Client: My starting design is an antibody Fv against a MoaD/ThiS family protein from Verrucomicrobiales.

The target is: MVLKIILFSVLQDVAGEQQIEMEVPMCGCNVEELLQFLYGKWAELEKWDSVIRIAVEHDYVDRTFKLRDGHVVALMPPMQGG

The starting design is: VH: EVQLQESGPSLVKPSQTLSLTCSVTGDSDTSYRYSWIRKFPGNKLEYMGYISGNGDTSYHPSLKSRISITRDTSKNQYYLQLNSVTTEDTATYYCARYGDGYWGQGTSVTVSS VL: DIVLTQSPATLSVTPGDSVSLSCRASQSISFLFHWYQQKSHESPRLLIKYLLERLSGIPSRFSGSGSGTDFTLSINSVETEDFGMYFCQQVSLLPYTFGGGTKLEIK

The two are predicted to dock like this:
């Protein structure tokens, strides 16, 4: 499964990139599982865990949302304060 | 080179509190998740819980009433406290860093009268 | 809790043999799945993370596969240094759990 990950604002500094295409080993993972994988890749990203916002294809989603091949996943910090 | 080292008593009496320290050297980055894992006699591994880079904790439900995982980021140390121990808490205790597979060497703890 | 059942409990082989170690989950899990090696008097060593990703320094004779509930660690042409315990771990659902282990021993 190939996903496009878009990081916004300060999260770009954590990953060192604005946009990443990423292959995940199996189809059907949810957003929570993707985040756990990304935290293993970028430990500093986990510091945002309680406040990070997630959108898939321009719609905000919760962490149970199931991802599909080709989905565009946006990771955003909280918009207030910053 | 990142190194993790567990330390603490090797013998603890029943009903006492087990306190262990994981000391991390070779990296000052405090953003990593650190876990405590124990291995019982008979080679059974149990994931006890973790502390994340922001200080949030998660504990195994069977331990939740008696476990505490804390840290001191200025010392780069991570602590396990397990209250009210019994002989069933006899195990080798490990700390580990999430994502890159660094484990300590383990410290053997016996709970006995 | 997700139970991981490893089989066989013991696998006796001659160096040069190719082997497969099984780990079966009690319910479907994601790619958040790891394999460890533990030799006598040592800590566990992470071999493969996230189902397929071999850690740096792990020989290419080790590979992971599987999906859903059935996962496999393969070792092509076992070498004498490969003997020891192998554990699977899931980190898909709390509480995180380990399998009971497979002992790989010399025949």
């Amino acid at each position: 499964m190939v996903l496009k990950i878009i990081l916004f604002s300060v999260l770009q500094d954590v990953a060192g990139e604005q946009q990443i295409e990423m292959e995940v080993p199996m189809c059907g993972c949810n957003v929570e599982e993707l985040l756990q994988f990304l935290y293993g890749k970028w430990a500093e990203l986990e510091k945002w865990d309680s406040v990070i916002r997630i959108a898939v294809e321009h719609d905000y989603v919760d962490r149970t949302f199931k991802l599909r091949d080709g989905h565009v996943v946006a990771l955003m910090p909280p918009m207030q304060g910053g | 080179e990142v190194q993790l080292q567990e330390s603490g008593p090797s013998l603890v009496k029943p009903s006492q509190t087990l306190s262990l320290t994981c000391s991390v050297t070779g990296d000052s980055d405090t953003s990593y998740r650190y876990s405590w894992i124990r291995k019982f006699p008979g080679n059974k591994l149990e994931y006890m819980g973790y502390i994340s880079g922001n200080g949030d904790t998660s504990y195994h439900p069977s331990l939740k009433s008696r476990i505490s995982i804390t840290r001191d980021t200025s010392k780069n140390q991570y602590y396990l406290q397990l209250n009210s121990v019994t002989t069933e808490d006899t195990a080798t205790y490990y700390c580990a860093r999430y994502g890159d597979g660094y484990w300590g060497q383990g410290t053997s703890v016996t709970v006995s009268s | 809790d997700i139970v991981l059942t490893q089989s066989p409990a013991t696998l006796s082989v001659t160096p040069g043999d190719s082997v497969s170690l099984s780990c079966r989950a009690s319910q479907s899990i994601s790619f958040l799945f790891h394999w460890y090696q533990q030799k006598s008097h040592e800590s566990p060593r992470l071999l493969i993370k996230y189902l397929l990703e071999r850690l740096s320094g792990i020989p290419s004779r080790f590979s992971g596969s599987g999906s859903g509930t059935d996962f496999t660690l393969s070792i092509n042409s076992v070498e004498t240094e490969d003997f020891g315990m192998y554990f699977c771990q899931q980190v898909s659902l709390l509480p995180y759990t380990f399998g009971g282990g497979t002992k790989l021993e010399i025949k």

How does it sit?

Consultant: The structures and effects here all come from computation, not from experiment. Numbering is sequential along each chain, and binder residues are marked VH or VL.

VL covers a largely hydrophobic patch where a target loop meets a helix. VL Phe31 lies against target Val24, Pro25, Met26, Cys29 and Phe37. VL Leu32 and Tyr50 also meet target Phe37, VL Leu52 rests on target Pro25, and VL Ser30 and Ser92 hydrogen-bond to target Glu33.

VH takes a more polar stretch. VH Arg33 forms a hydrogen bond with target Gln36 and a salt bridge with target Glu46, while VH Tyr98 bonds to the backbone of that same glutamine. VH Ser31, Tyr32, Ser52 and Asn54 together cover target Ala43, Glu44, Glu46 and Lys47.

Client: The first trial is VL p.Tyr96Lys, in CDR-L3, where the tyrosine only grazes target Gln36. How does it compare with the reference, meaning the best design so far?

Consultant: It probably underperforms the reference by a wide margin. No reliable bound arrangement emerges, and the faint original contact does not explain so large a loss. The ring may support neighbouring binder loops in a way a flexible, charged lysine cannot.

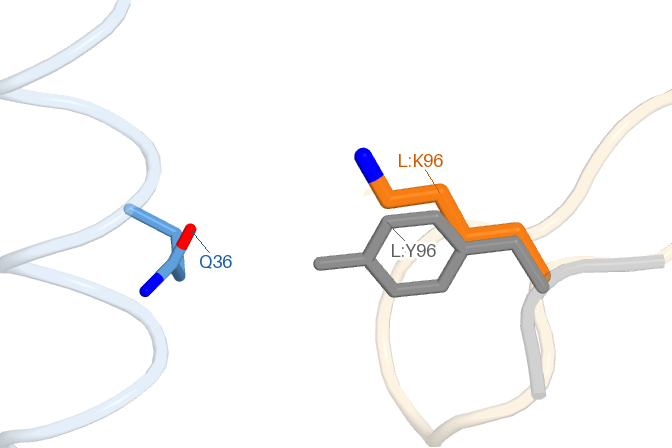
VL p.Tyr96Lys beside target Gln36, with the old side chain in gray, the new one in orange and the target in blue. Here and below, any dashes link polar atoms that lie close in one sampled model; only those that persist from model to model count as bonds in the text.

Client: Take VH p.Gly53Leu/p.Tyr98His. The glycine brushes target Lys47, and the CDR-H3 tyrosine lies over target Gly40 while bonding to the Gln36 backbone. Is this variant a poorer binder?

Consultant: Yes, it is predicted to be far poorer, and its position on the target is uncertain. Histidine may be too short to keep the hydrogen bond, or leucine may strain a turn suited to glycine. The two effects cannot be separated.

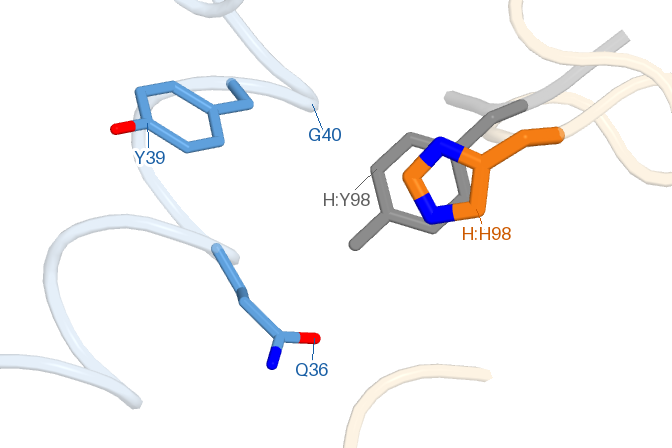
VH p.Tyr98His with target Gln36, Tyr39 and Gly40.

Client: What outcome is expected for VL p.Ser92Thr? That serine hydrogen-bonds to target Glu33.

Consultant: Likely comparable to the reference, so the serine stays. Threonine keeps a hydroxyl but only skims target Glu33, which suggests the bond is dispensable. Elsewhere, VH Asn54 loses contact with target Lys47, and VH Asp29 comes near the like-charged target Glu44.

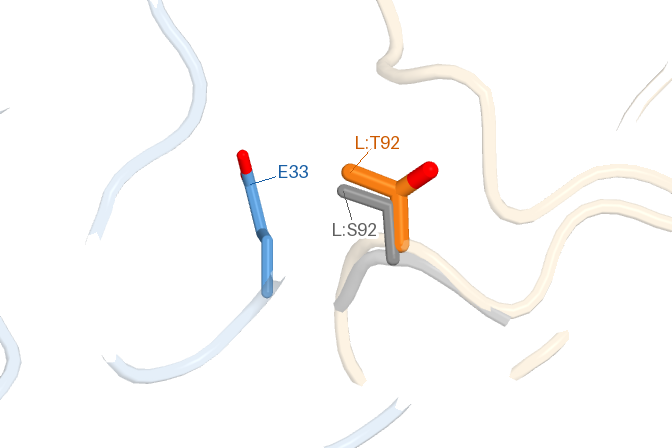
VL p.Ser92Thr with target Glu33.

Client: Evaluate VH p.Gly53Ile/VL p.Leu52Ile. The glycine just reaches target Lys47, and the leucine rests on target Pro25.

Consultant: It probably falls far below the reference, with no dependable placement to read contacts from. Isoleucine branches right beside the backbone, which could be awkward where glycine sits, but either substitution might be responsible.

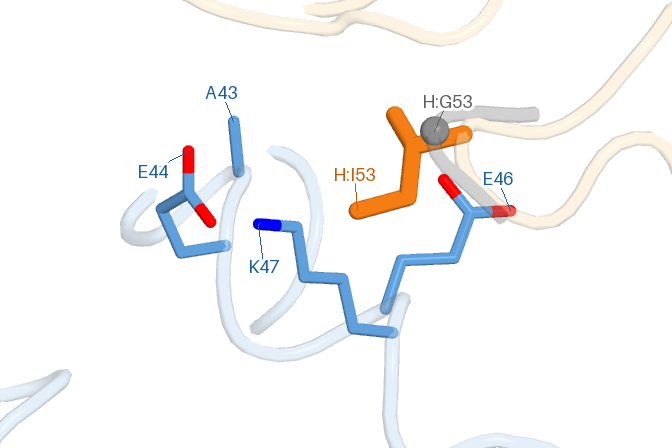
VH p.Gly53Ile with target Ala43, Glu44, Glu46 and Lys47.

Client: In VL p.Leu32Gly/p.Tyr50Asp, the old leucine contacts target Glu33, Gln36 and Phe37, and the old tyrosine also meets that phenylalanine. Does this make a poorer binder?

Consultant: Yes, a much poorer one in the prediction, without a convincing complex. Together these substitutions presumably strip hydrophobic cover from target Phe37 and put a charge beside its ring, where shedding water is costly.

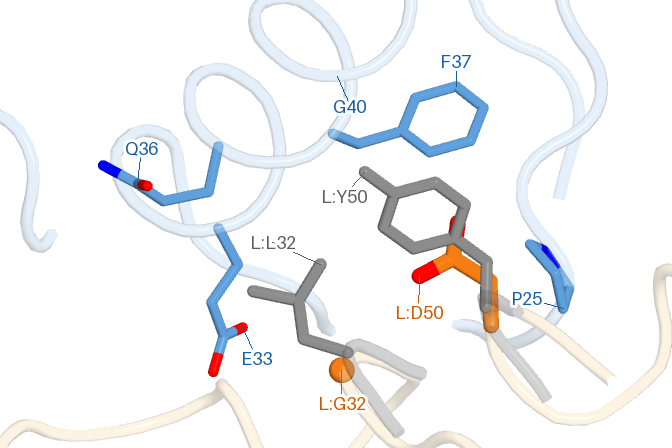
VL p.Leu32Gly/p.Tyr50Asp laid onto the earlier design's pose, with target Pro25, Glu33, Gln36, Phe37 and Gly40.

Client: Give me the expected outcome of VH p.Ser52Pro/VL p.Tyr50Trp. The serine sits against target Glu46 and the tyrosine against target Phe37.

Consultant: Likely improved, and this variant becomes the reference. Both new residues keep the same partners. Tryptophan offers a broader aromatic face to target Phe37, and proline may steady CDR-H2, but neither can take the credit alone.

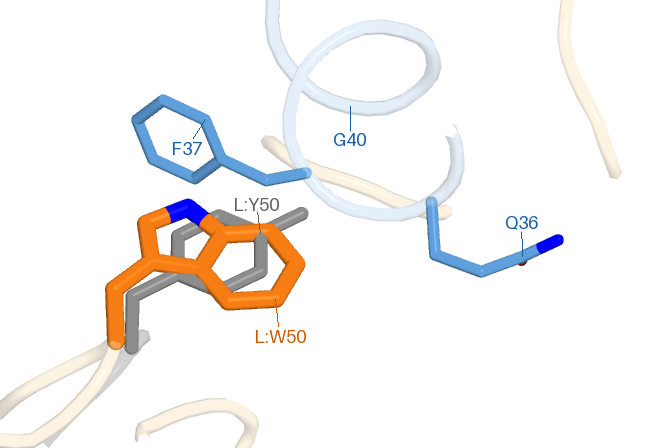
VL p.Tyr50Trp with target Gln36, Phe37 and Gly40.

Client: How does VL p.Trp50Tyr/p.Val91Glu affect that new reference? The tryptophan meets target Phe37, while the valine has no lasting target contact.

Consultant: It probably underperforms the reference. The restored tyrosine still meets target Phe37, and the glutamate finds no steady partner on the target. A smaller ring could cost some packing, or a charge could be unwelcome in the valine's place, so this is not a clean test of tryptophan.

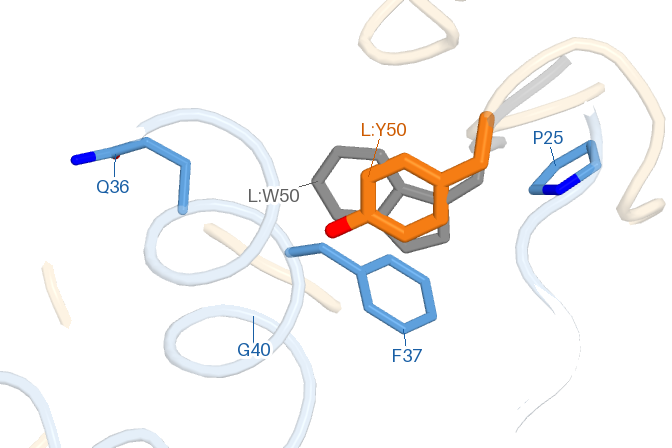
VL p.Trp50Tyr with target Pro25, Gln36, Phe37 and Gly40.

Client: Is VH p.Tyr32Leu/VL p.Tyr96Val a poorer binder? The VH tyrosine leans on target Ala43, and the VL tyrosine grazes target Gln36.

Consultant: Yes, it is expected to be far poorer. The leucine still contacts target Ala43, while the valine makes no steady target contact. Such small changes hardly explain the drop. A supporting role for VL Tyr96 would fit both this and the lysine trial, though the VH substitution may contribute.

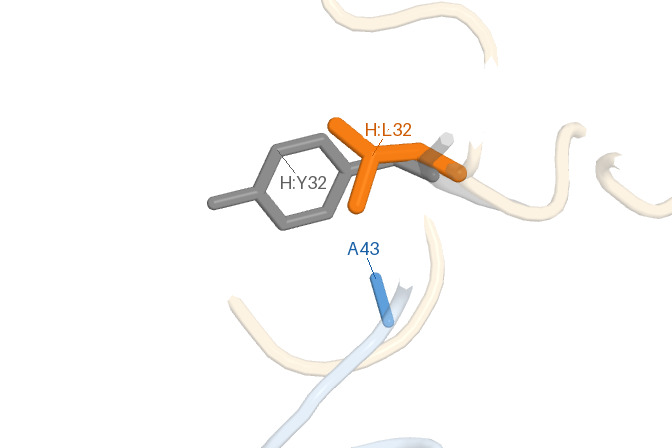
VH p.Tyr32Leu with target Ala43.

Client: What should I expect from VL p.Leu52Pro, which replaces the leucine on target Pro25?

Consultant: Binding is predicted to be impaired relative to the reference. The proline has no stable target contact, although VL Trp50 gains one with target Gly40. Proline probably lacks the reach to cover target Pro25, and it may also bend CDR-L2.

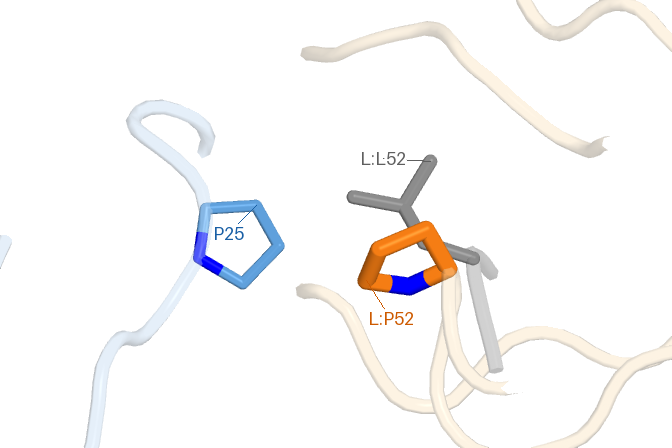
VL p.Leu52Pro with target Pro25.

Client: Assess VH p.Ser31Ala. In the reference, this CDR-H1 serine lies against target Ala43 and Glu44.

Consultant: It probably matches the reference and is not carried forward. Alanine keeps both contacts, so the hydroxyl appears to add little.

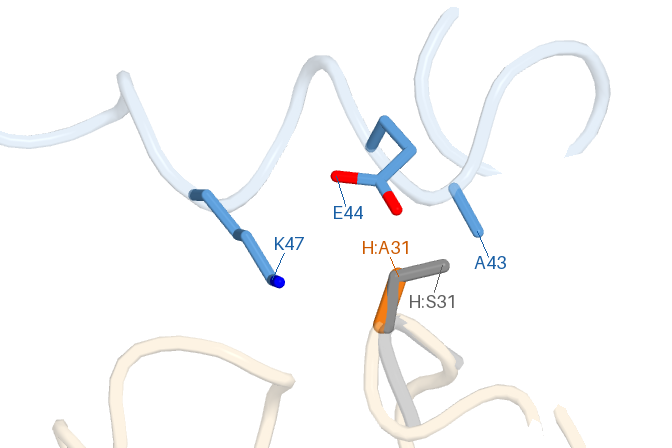
VH p.Ser31Ala with target Ala43, Glu44 and Lys47.

Client: VH p.Gly53Glu/VL p.Trp50Met changes the glycine that brushes target Lys47 and the tryptophan on target Phe37. Is it a poorer binder?

Consultant: Yes, far poorer as modelled, with no trustworthy docked position. Glutamate might seem to suit target Lys47, but target Glu44 and Glu46 are nearby, and methionine gives up the aromatic face. Each replacement of VH Gly53 so far accompanies a large loss, though always alongside another substitution.

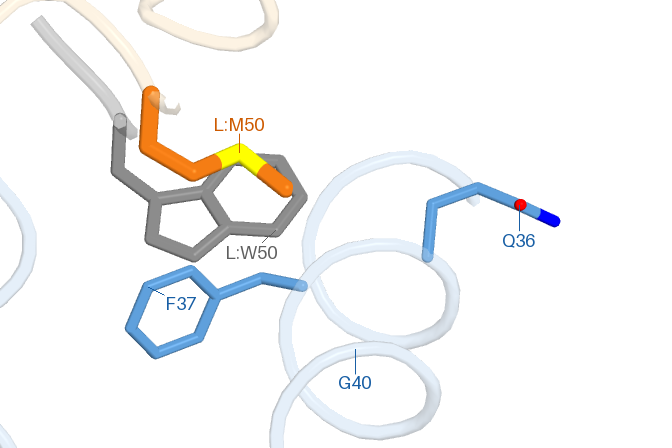
VL p.Trp50Met with target Gln36, Phe37 and Gly40.

Client: Report the expected outcome of VL p.Phe31Tyr/p.Leu32Asn. The phenylalanine nestles among target Val24, Pro25, Met26, Cys29 and Phe37, and the leucine now contacts target Glu33 and Phe37.

Consultant: Likely severely impaired, and the binder cannot be placed with confidence. Both substitutions bring polar groups to a mostly oily patch, where they may be buried without hydrogen-bond partners. Their separate shares are unknown.

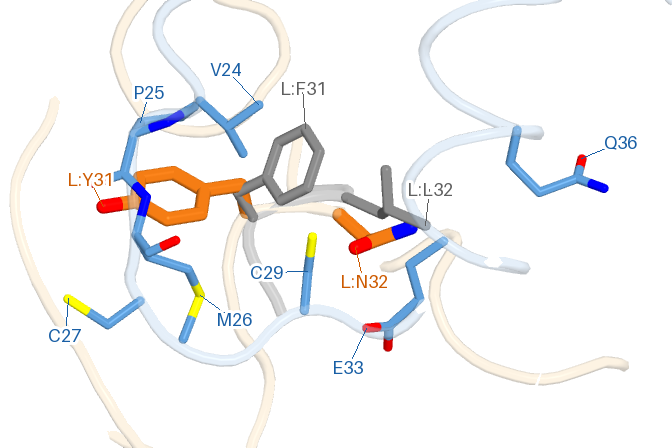
VL p.Phe31Tyr/p.Leu32Asn laid onto the earlier design's pose, with target Val24, Pro25, Met26, Cys27, Cys29, Glu33 and Gln36.

Client: How does VL p.Val91Leu compare? This CDR-L3 valine makes no steady contact with the target.

Consultant: It probably outperforms the reference, and it takes over that role. Leucine makes no steady target contact either, so the contacts do not explain the gain. A larger hydrophobic side chain may fill space within the binder and settle its loops, which would also fit the loss in the trial with glutamate here.

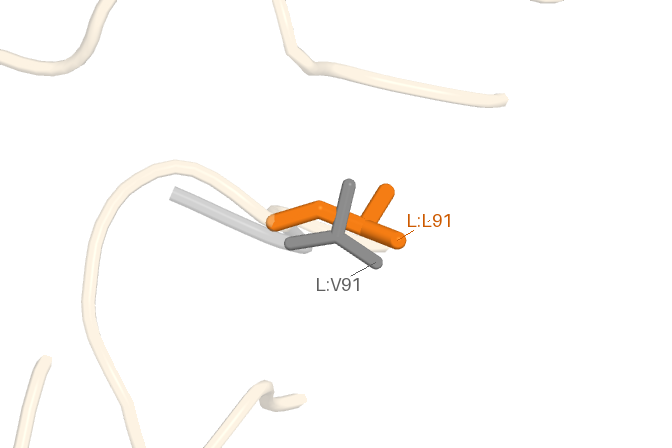
VL p.Val91Leu, with no target residue close enough to be drawn.

Client: Is VL p.Leu52Val, at the leucine resting on target Pro25, a poorer binder than this reference?

Consultant: No, it is predicted to be equivalent, and the leucine stays. Valine holds the contact with target Pro25 that proline loses. A shorter hydrophobic side chain seems adequate provided that contact survives.

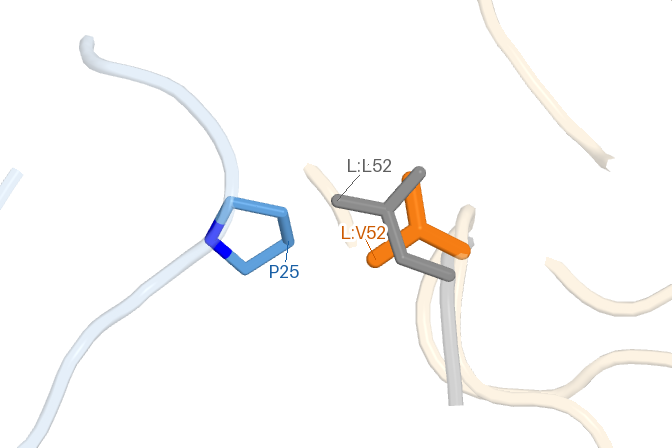
VL p.Leu52Val with target Pro25.

Client: What is expected of VL p.Trp50Val, replacing the ring against target Phe37?

Consultant: Likely greatly impaired, with no well-defined bound position. This substitution stands alone, so it shows that the position matters in the predictions. Valine is hydrophobic but probably too small to cover target Phe37 as tyrosine and tryptophan do.

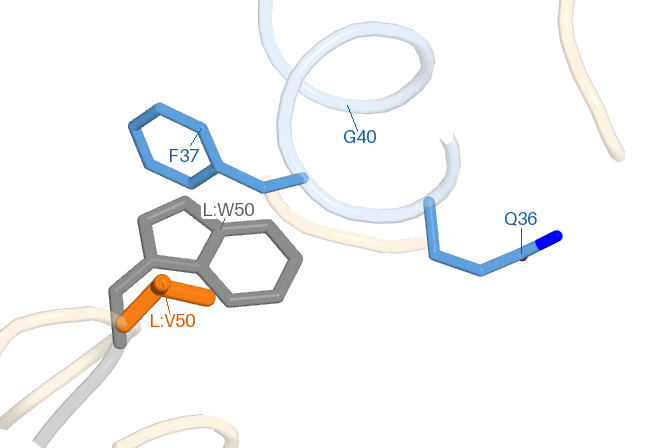
VL p.Trp50Val laid onto the earlier design's pose, with target Gln36, Phe37 and Gly40.

Client: Evaluate VH p.Asp56Asn/VL p.Ser92Thr. The aspartate makes glancing contact with target Ser50, and the VL serine hydrogen-bonds to target Glu33.

Consultant: It probably outperforms the reference, and both substitutions are kept. The asparagine has no steady target contact, the threonine only skims target Glu33, and VL Ser30 also loses its hydrogen bond to that glutamate. These contacts do not account for the gain.

Removing a negative charge may ease repulsion from target Glu46 and Asp49. The threonine's neutral result on its own points toward the asparagine, but that comes from an earlier reference, so the credit remains uncertain.

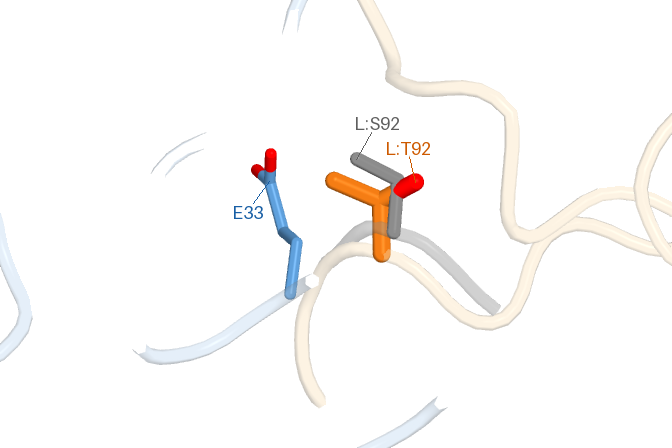
VL p.Ser92Thr with target Glu33.

Client: Which design is best overall?

Consultant: The one carrying VH p.Ser52Pro/p.Asp56Asn and VL p.Tyr50Trp/p.Val91Leu/p.Ser92Thr. It is predicted to bind far better than the starting design, with a confidently modelled interface. Its added contacts include a hydrogen bond from VH Asn54 to the backbone of target Glu46, VH Tyr98 against target Tyr39, and VL Leu51 against target Pro25.

Its sequence is: VH: EVQLQESGPSLVKPSQTLSLTCSVTGDSDTSYRYSWIRKFPGNKLEYMGYIPGNGNTSYHPSLKSRISITRDTSKNQYYLQLNSVTTEDTATYYCARYGDGYWGQGTSVTVSS VL: DIVLTQSPATLSVTPGDSVSLSCRASQSISFLFHWYQQKSHESPRLLIKWLLERLSGIPSRFSGSGSGTDFTLSINSVETEDFGMYFCQQLTLLPYTFGGGTKLEIK

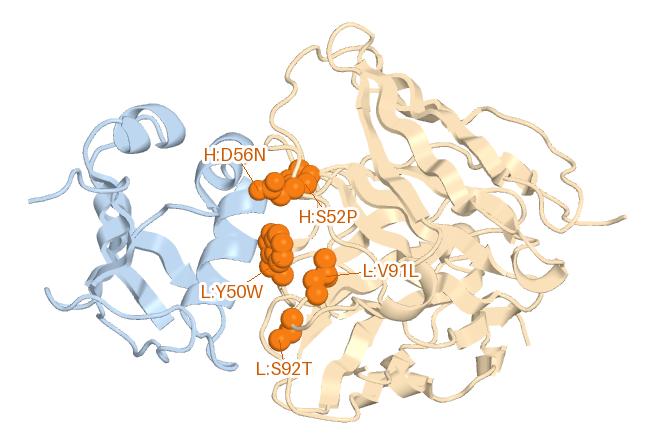
The whole final complex, with the target in pale blue, the binder in pale orange and the side chains that differ from the start as orange spheres.

Client: So what does this target want from a binder?

Consultant: The predictions favor hydrophobic cover over target Phe37 and the loop around Pro25. That means a large aromatic at VL 50, phenylalanine and leucine at VL 31 and 32, and leucine or valine at VL 52. On the polar side, the best design keeps VH Arg33 bridging target Gln36 and Glu46, though no trial varies it, and VH Tyr98 reaching the target backbone. Serine or alanine serves at VH 31, and hydrogen bonds to target Glu33 appear optional.

Positions with little target contact count too: the predictions favor leucine at VL 91 and tyrosine at VL 96. Proline at VH 52 and a neutral residue at VH 56 look useful, on the evidence of paired substitutions.

They disfavor a small side chain at VL 50, proline at VL 52 and lysine at VL 96. Less certainly, they argue against replacing VH Gly53, putting a charge at VL 91, or bringing polar groups onto the hydrophobic patch.